Client: What is the target?

Consultant: A bacterial acyl-coenzyme A thioesterase, THEM4. The site is a stretch of its beta sheet and an adjoining loop, rich in arginine.

Client: Here is the target sequence: MNEMLMDLERQEEVNLHRNCFACGSNNGIGLGLKFYKKEGGTVFGNFYADPKYEGYSGVIHGGIIATLLDSVMTHCLLMENIPAFTGRLLIKYSAPIRTGRIVRLEARIVGESRRVFTLEGKAFVEGKKVASAKARYMRPGPHHIPLDSQSVIPV

And the starting minibinder, 88 residues long: MSEKLKKLAEKIYNAAKEIGVPLKIVDKGDEIQVIFYSELKGKYNIFHINEDDSLEEIAEIVAGNIDGLSDEEYEEQKQKFLELAKKQ

Structure prediction before any mutation:
């Protein structure tokens, strides 16, 4: 159990996302998200709705919720070693997320086509869906130029 | 669905049929779902298209759902789809 979780974290830390605002282990002001893959290809993670992320008093900022969903969906591709840019992100907010709660995030790939990927994400509080997302991600062209060549570290 | 989105759906369907790519289109109101079945992976691939999507990106999606193409063959099918869709 712990070794598998550490392997996932180490894999994510080796990726170009080390300083990512959502999941980067090197980002001191980031959200600190960790994601895991379960059987069936679903990616999931948990987020503590710390009051420092509130928008209106007692309620998590809608932009934070969008970041959570984009990140869990992006990790569906990153765990398959597919670097991709967010091309379209549509968020539906079903209920406010109160501070102090645990937000469960889940995502999966619903369509794959060479360079274009369709993903779905969901956020739950106490088993109830409070937000959802549909997204389209695009990988770079066939020459595979790194997303940020200055961030590429020789191994 | 809007008249513009309906025309886009017809362009997609007719061009894909012409190049031999089976697909299904489902009306979702302000968007359509374009659905492919991958024999190789044994699963459905679902894409959401709205009236603001370019034919170029749609061609990438359609040609990219043809299993087993080389990069050159993929580009050829993508351009063939584009030409057929633009003629409508």
């Amino acid at each position: 159990m712990n070794e598998m979780l550490m392997d996932l974290e180490r894999q994510e830390e080796v990726n170009l996302h080390r300083n990512c605002f959502a999941c980067g282990s090197n980002n001191g002001i980031g959200l600190g998200l960790k994601f895991y893959k379960k059987e069936g290809g679903t990616v999931f993670g948990n987020f503590y709705a710390d009051p420092k992320y509130e928008g209106y008093s007692g309620v998590i900022h809608g932009g934070i919720i969008a970041t959570l969903l984009d990140s869990v969906m992006t990790h569906c591709l990153l765990m398959e070693n597919i670097p991709a840019f967010t091309g379209r992100l549509l968020i539906k907010y079903s209920a406010p997320i109160r501070t102090g709660r645990i937000v469960r995030l889940e995502a999966r790939i619903v369509g794959e086509s060479r360079r274009v990927f369709t993903l779905e994400g969901k956020a739950f509080v106490e088993g109830k869906k409070v937000a959802s997302a549909k997204a389209r991600y695009m990988r770079p062209g066939p020459h595979h130029i790194p997303l940020d060549s200055q961030s590429v570290i020789p191994v | 669905m809007s008249e513009k989105l309906k025309k886009l759906a017809e362009k997609i369907y007719n061009a894909a049929k012409e190049i031999g790519v089976p697909l299904k289109i489902v009306d979702k109101g302000d968007e359509i779902q374009v659905i492919f079945y991958s024999e190789l992976k044994g699963k459905y691939n679902i894409f959401h298209i709205n009236e603001d999507d370019s034919l170029e990106e749609i061609a990438e999606i359609v040609a990219g759902n043809i299993d087993g193409l080389s990069d050159e063959e993929y580009e050829e099918q993508k351009q063939k789809f584009l030409e057929l869709a633009k003629k409508q």

Consultant: The target's strands contribute R88, L90, V110 to E112, V116, T118, K134 to R136 and M138, and its loop adds S113 to R115. All structures and outcomes here are computed, with no experiment behind them.

Client: The binder's loop residue K41 forms a salt bridge with the target's E112. Where does K41->T stand against the start?

Consultant: Level in predicted binding, so it is not kept. Threonine makes no steady contact, and the binder's K43 also loses its bridge to E112. These charge pairs seem dispensable.

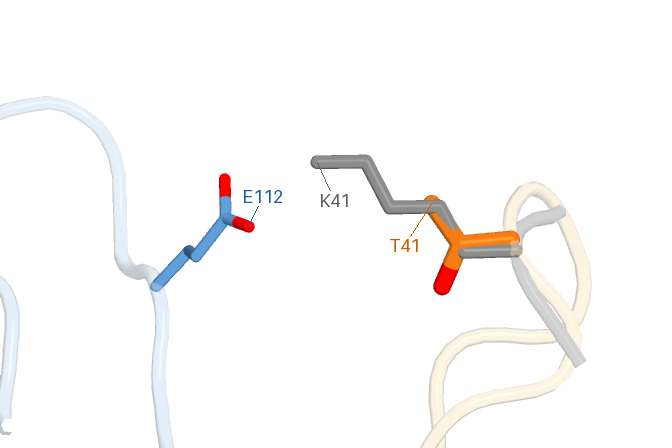
K41->T near the target's E112, with the old side chain gray, the new one orange and target residues blue. In every panel, a dashed line is a polar contact in that particular model; the text goes by what most predictions agree on, which may be fewer bonds.

Client: In the binder's third strand, Y44 grazes the target's V110 and I49 grazes R136. Does Y44->N + I49->Y impair binding?

Consultant: Yes, severely, in the prediction. No reliable complex emerges. Such light contacts don't explain that, though either residue may support the binder's fold.

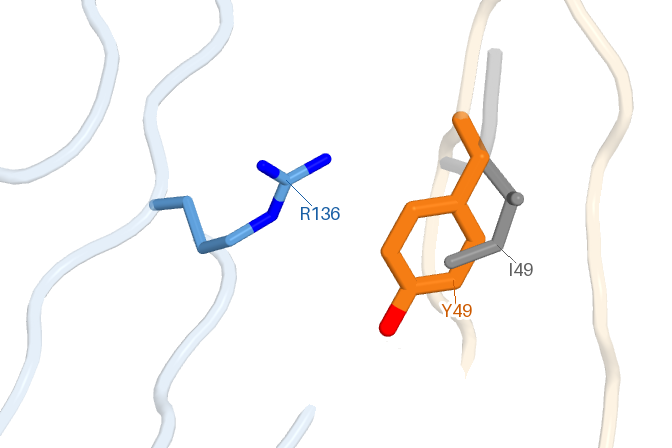
I49->Y near the target's R136.

Client: E60, in the binder's second helix, pairs with the target's R115 and hydrogen-bonds through backbone to S113. Does E60->L favour binding?

Consultant: It is predicted to, and becomes the current lead. Leucine only brushes R115, V116 and M138. Other hydrogen bonds to S113 and R114 go, but the binder's G64 gains a backbone bond to R114, Y74 reaches R115 and I46 rests on V110. A nonpolar side chain may let the helix settle differently.

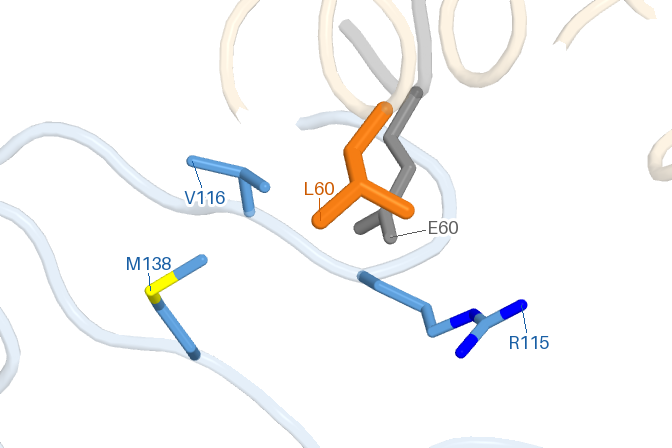
E60->L beside the target's R115, V116 and M138.

Client: Y74, in the binder's third helix, lies against R114 and R115. How does Y74->M compare with the current lead?

Consultant: Its predicted affinity falls short. Methionine touches both arginines too, but an aromatic face probably suits their flat, charged ends better.

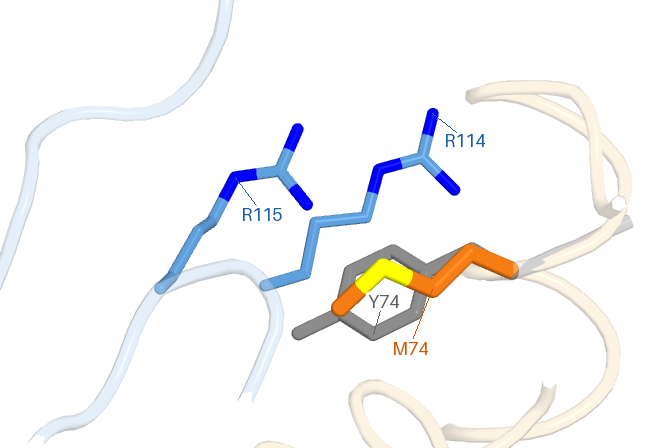
Y74->M beside the target's R114 and R115.

Client: The binder's N45, in strand three, sits against G111 and E112 and hydrogen-bonds to the E112 backbone. With N45->Q alone, would binding stay the same?

Consultant: Yes, about the same in the model, so the lead stands. The longer amide keeps those contacts, suggesting either length serves.

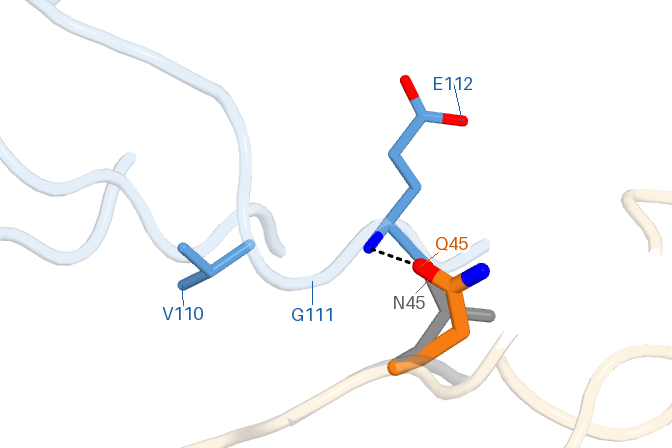
N45->Q beside the target's V110, G111 and E112.

Client: The binder's loop residue E31 bridges to the target's K134. Where does E31->L stand?

Consultant: Behind the lead in predicted binding. Leucine finds no steady partner, and the contacts gained with L60 disappear. The charge pair probably helps position the binder.

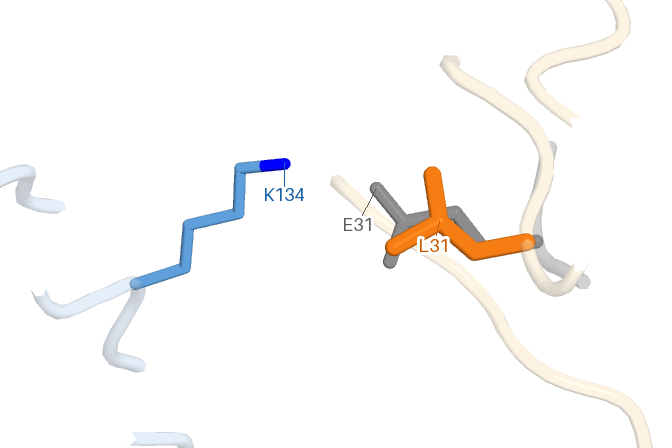
E31->L near the target's K134.

Client: The binder's strand residue I46 touches V110 and makes backbone bonds to it and T118, while its loop residue D53 pairs with R88 and R136. Does I46->T + D53->R impair binding?

Consultant: Yes, heavily, by prediction. The model cannot place the binder with confidence. Arginine would face two like charges and threonine offers less nonpolar surface, but their effects can't be separated.

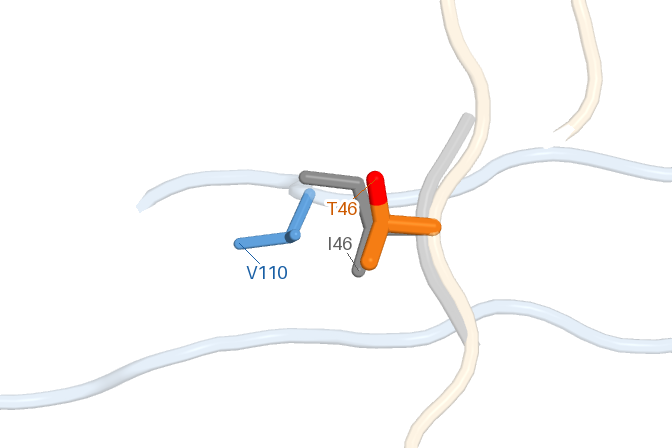
I46->T near the target's V110, overlaid on the earlier design's pose.

Client: Does E31->L + D53->N, at the binder's partners for K134, R88 and R136, favour or disfavour binding?

Consultant: It strongly disfavours predicted binding, leaving no trustworthy pose. E31->L alone cost less, so neutralising D53 probably adds to the damage.

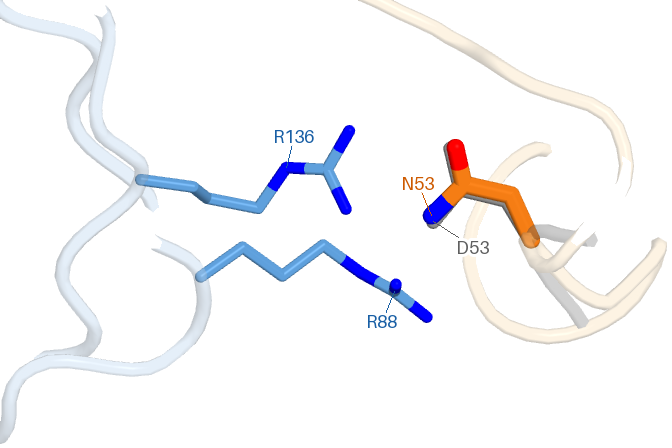
D53->N near the target's R88 and R136.

Client: The binder's L60 lightly touches R115, V116 and M138. How does L60->Y compare?

Consultant: It falls short of the lead's computed affinity. Tyrosine only skims V116. This spot seems to prefer a moderate nonpolar side chain to either a charge or a large ring.

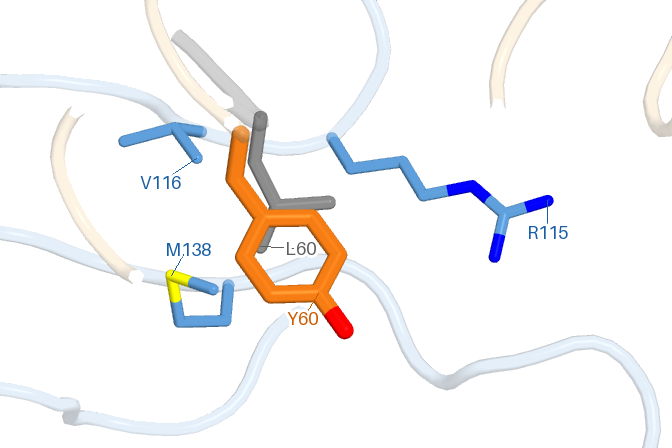
L60->Y beside the target's R115, V116 and M138.

Client: F47, in the binder's third strand, covers G111, E112, S113 and V116. Would F47->M leave binding unchanged?

Consultant: No, it is expected to drop sharply, and no dependable complex forms. Glycine leaves the target's backbone exposed, and a flat ring likely covers it better than a flexible chain.

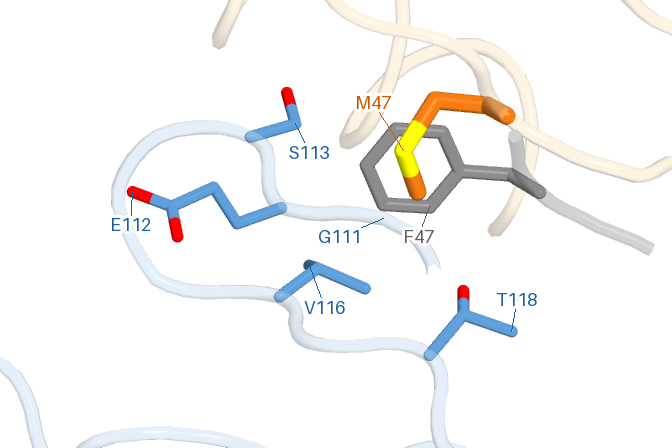
F47->M beside the target's G111, E112, S113, V116 and T118.

Client: The binder's E31 pairs with K134, and its strand residue H48 has a backbone bond to R136. Where does E31->K + H48->Q stand?

Consultant: Far behind, as modelled. Glutamine keeps the backbone bond, while lysine puts a positive charge beside K134. Repulsion fits the earlier loss with leucine, though losing the histidine ring could contribute.

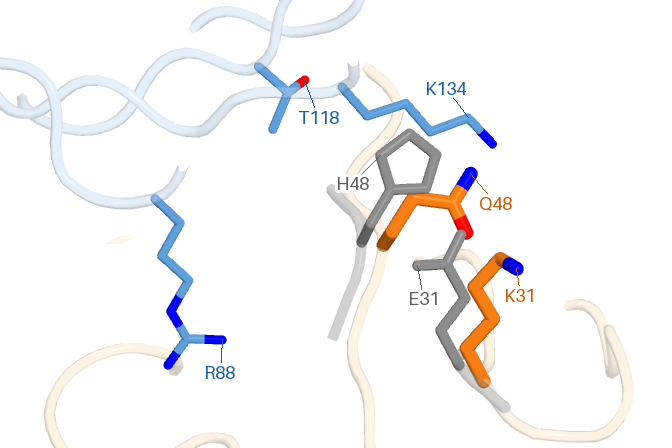
E31->K + H48->Q near the target's R88, T118 and K134.

Client: The binder's I46 and G64 bond backbone to backbone with V110 and R114, respectively. Does I46->W + G64->K impair binding?

Consultant: Yes, a large loss is predicted, with no credible placement. Either bulkier side chain could obstruct a close backbone approach, and lysine adds positive charge near an arginine.

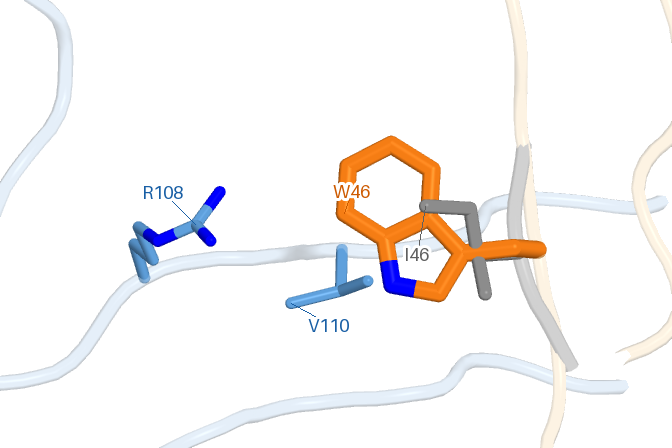
I46->W near the target's R108 and V110, overlaid on the earlier design's pose.

Client: The binder's N45 bonds to the E112 backbone, and H48 has its backbone bond to R136. Does N45->Q + H48->W favour binding?

Consultant: It does in the prediction, and both changes join L60 in the current lead. The bonds persist, and tryptophan spreads over the target's V110, T118, L119 and K134. Since N45->Q alone was neutral, the broad ring is the likely source of the gain.

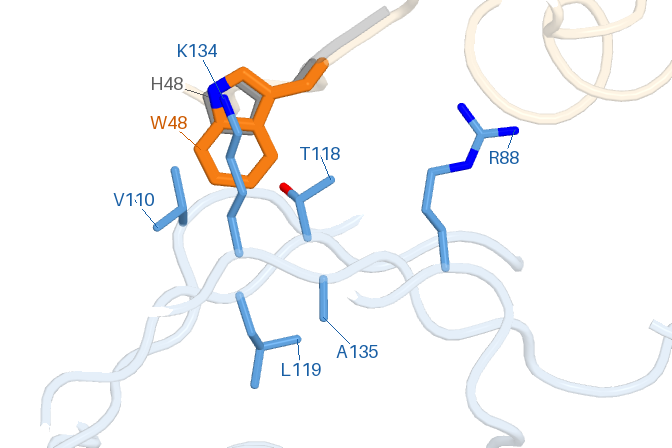
H48->W beside the target's R88, V110, T118, L119, K134 and A135.

Client: The binder's Q33, in strand two, and E39, in a loop, have no steady target contact, while its loop residue N50 hydrogen-bonds to R88. How does Q33->D + E39->P + N50->R compare?

Consultant: It outperforms the lead in predicted affinity, and all three carry forward. R50 lies against L90, and W48 now also meets R88, L90 and R136. D33 and P39 stay out of contact. Better seating of the tryptophan may explain the gain, but no one change can take the credit.

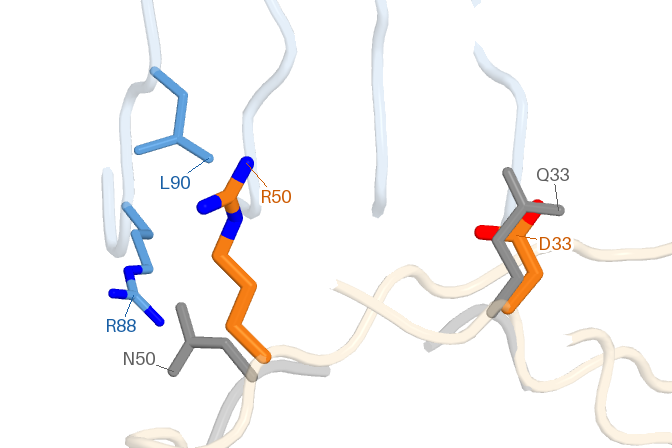
N50->R and Q33->D, with the target's R88 and L90.

Client: The binder's W48 covers R88, L90, T118 and K134 to R136, and D71, in helix three, bridges to R114. Would W48->L + D71->E leave binding the same?

Consultant: No, modelled binding falls a long way. Leucine keeps backbone bonding but rests only on K134, and the binder's D52 loses a bridge to R88. E71 pairs with both R114 and R115 and touches P142, so the lost ring is the likelier cause, though it isn't isolated.

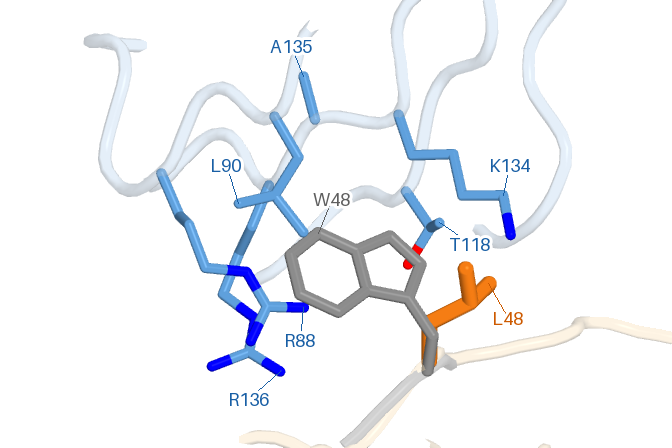
W48->L beside the target's R88, L90, T118, K134, A135 and R136.

Client: The binder's D53 bridges to R88 and R136. Where does D53->N alone stand?

Consultant: Behind the lead in predicted binding. Asparagine hardly reaches either arginine, and a new bridge from the binder's E57 to R88 doesn't compensate. With the shape nearly unchanged, charge seems to be what matters.

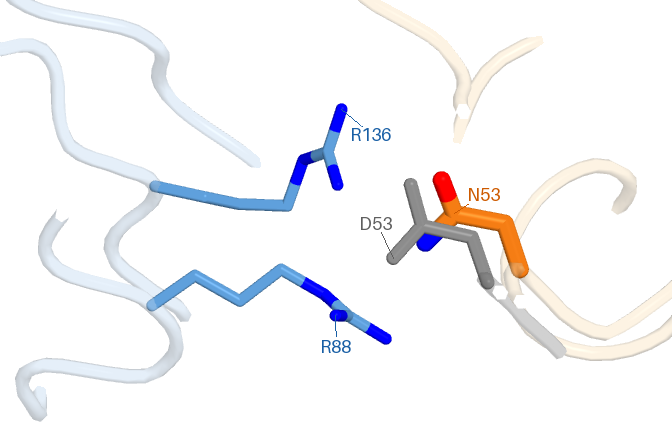
D53->N beside the target's R88 and R136.

Client: Which design is best overall?

Consultant: The one carrying Q33->D + E39->P + N45->Q + H48->W + N50->R + E60->L, predicted to bind far better than the start, with a confidently modelled interface.

Its sequence is: MSEKLKKLAEKIYNAAKEIGVPLKIVDKGDEIDVIFYSPLKGKYQIFWIREDDSLEEIALIVAGNIDGLSDEEYEEQKQKFLELAKKQ

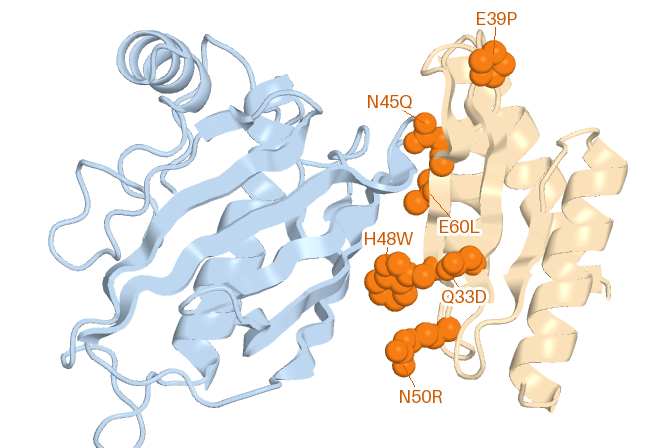
The final complex, with the target pale blue, the binder pale orange and side chains that differ from the start as orange spheres.

Client: What does this target want from a binder?

Consultant: The predictions favour a strand that bonds to the target's backbone at V110 through I46 and lays two rings on its sheet: F47 over G111 to S113 and V116, and W48 between L90, T118 and R136. They favour acids at binder positions 31 and 53, facing K134, R88 and R136, with leucine at 60 and an aromatic at 74 beside the arginine loop. Position 41 tolerates threonine, and 45 takes either amide.

They argue against neutralising or reversing those acids, swapping the rings for aliphatic chains, or putting tyrosine at 60. Replacing Y44, I46, I49 or G64 also looks risky, though that evidence comes only from paired changes.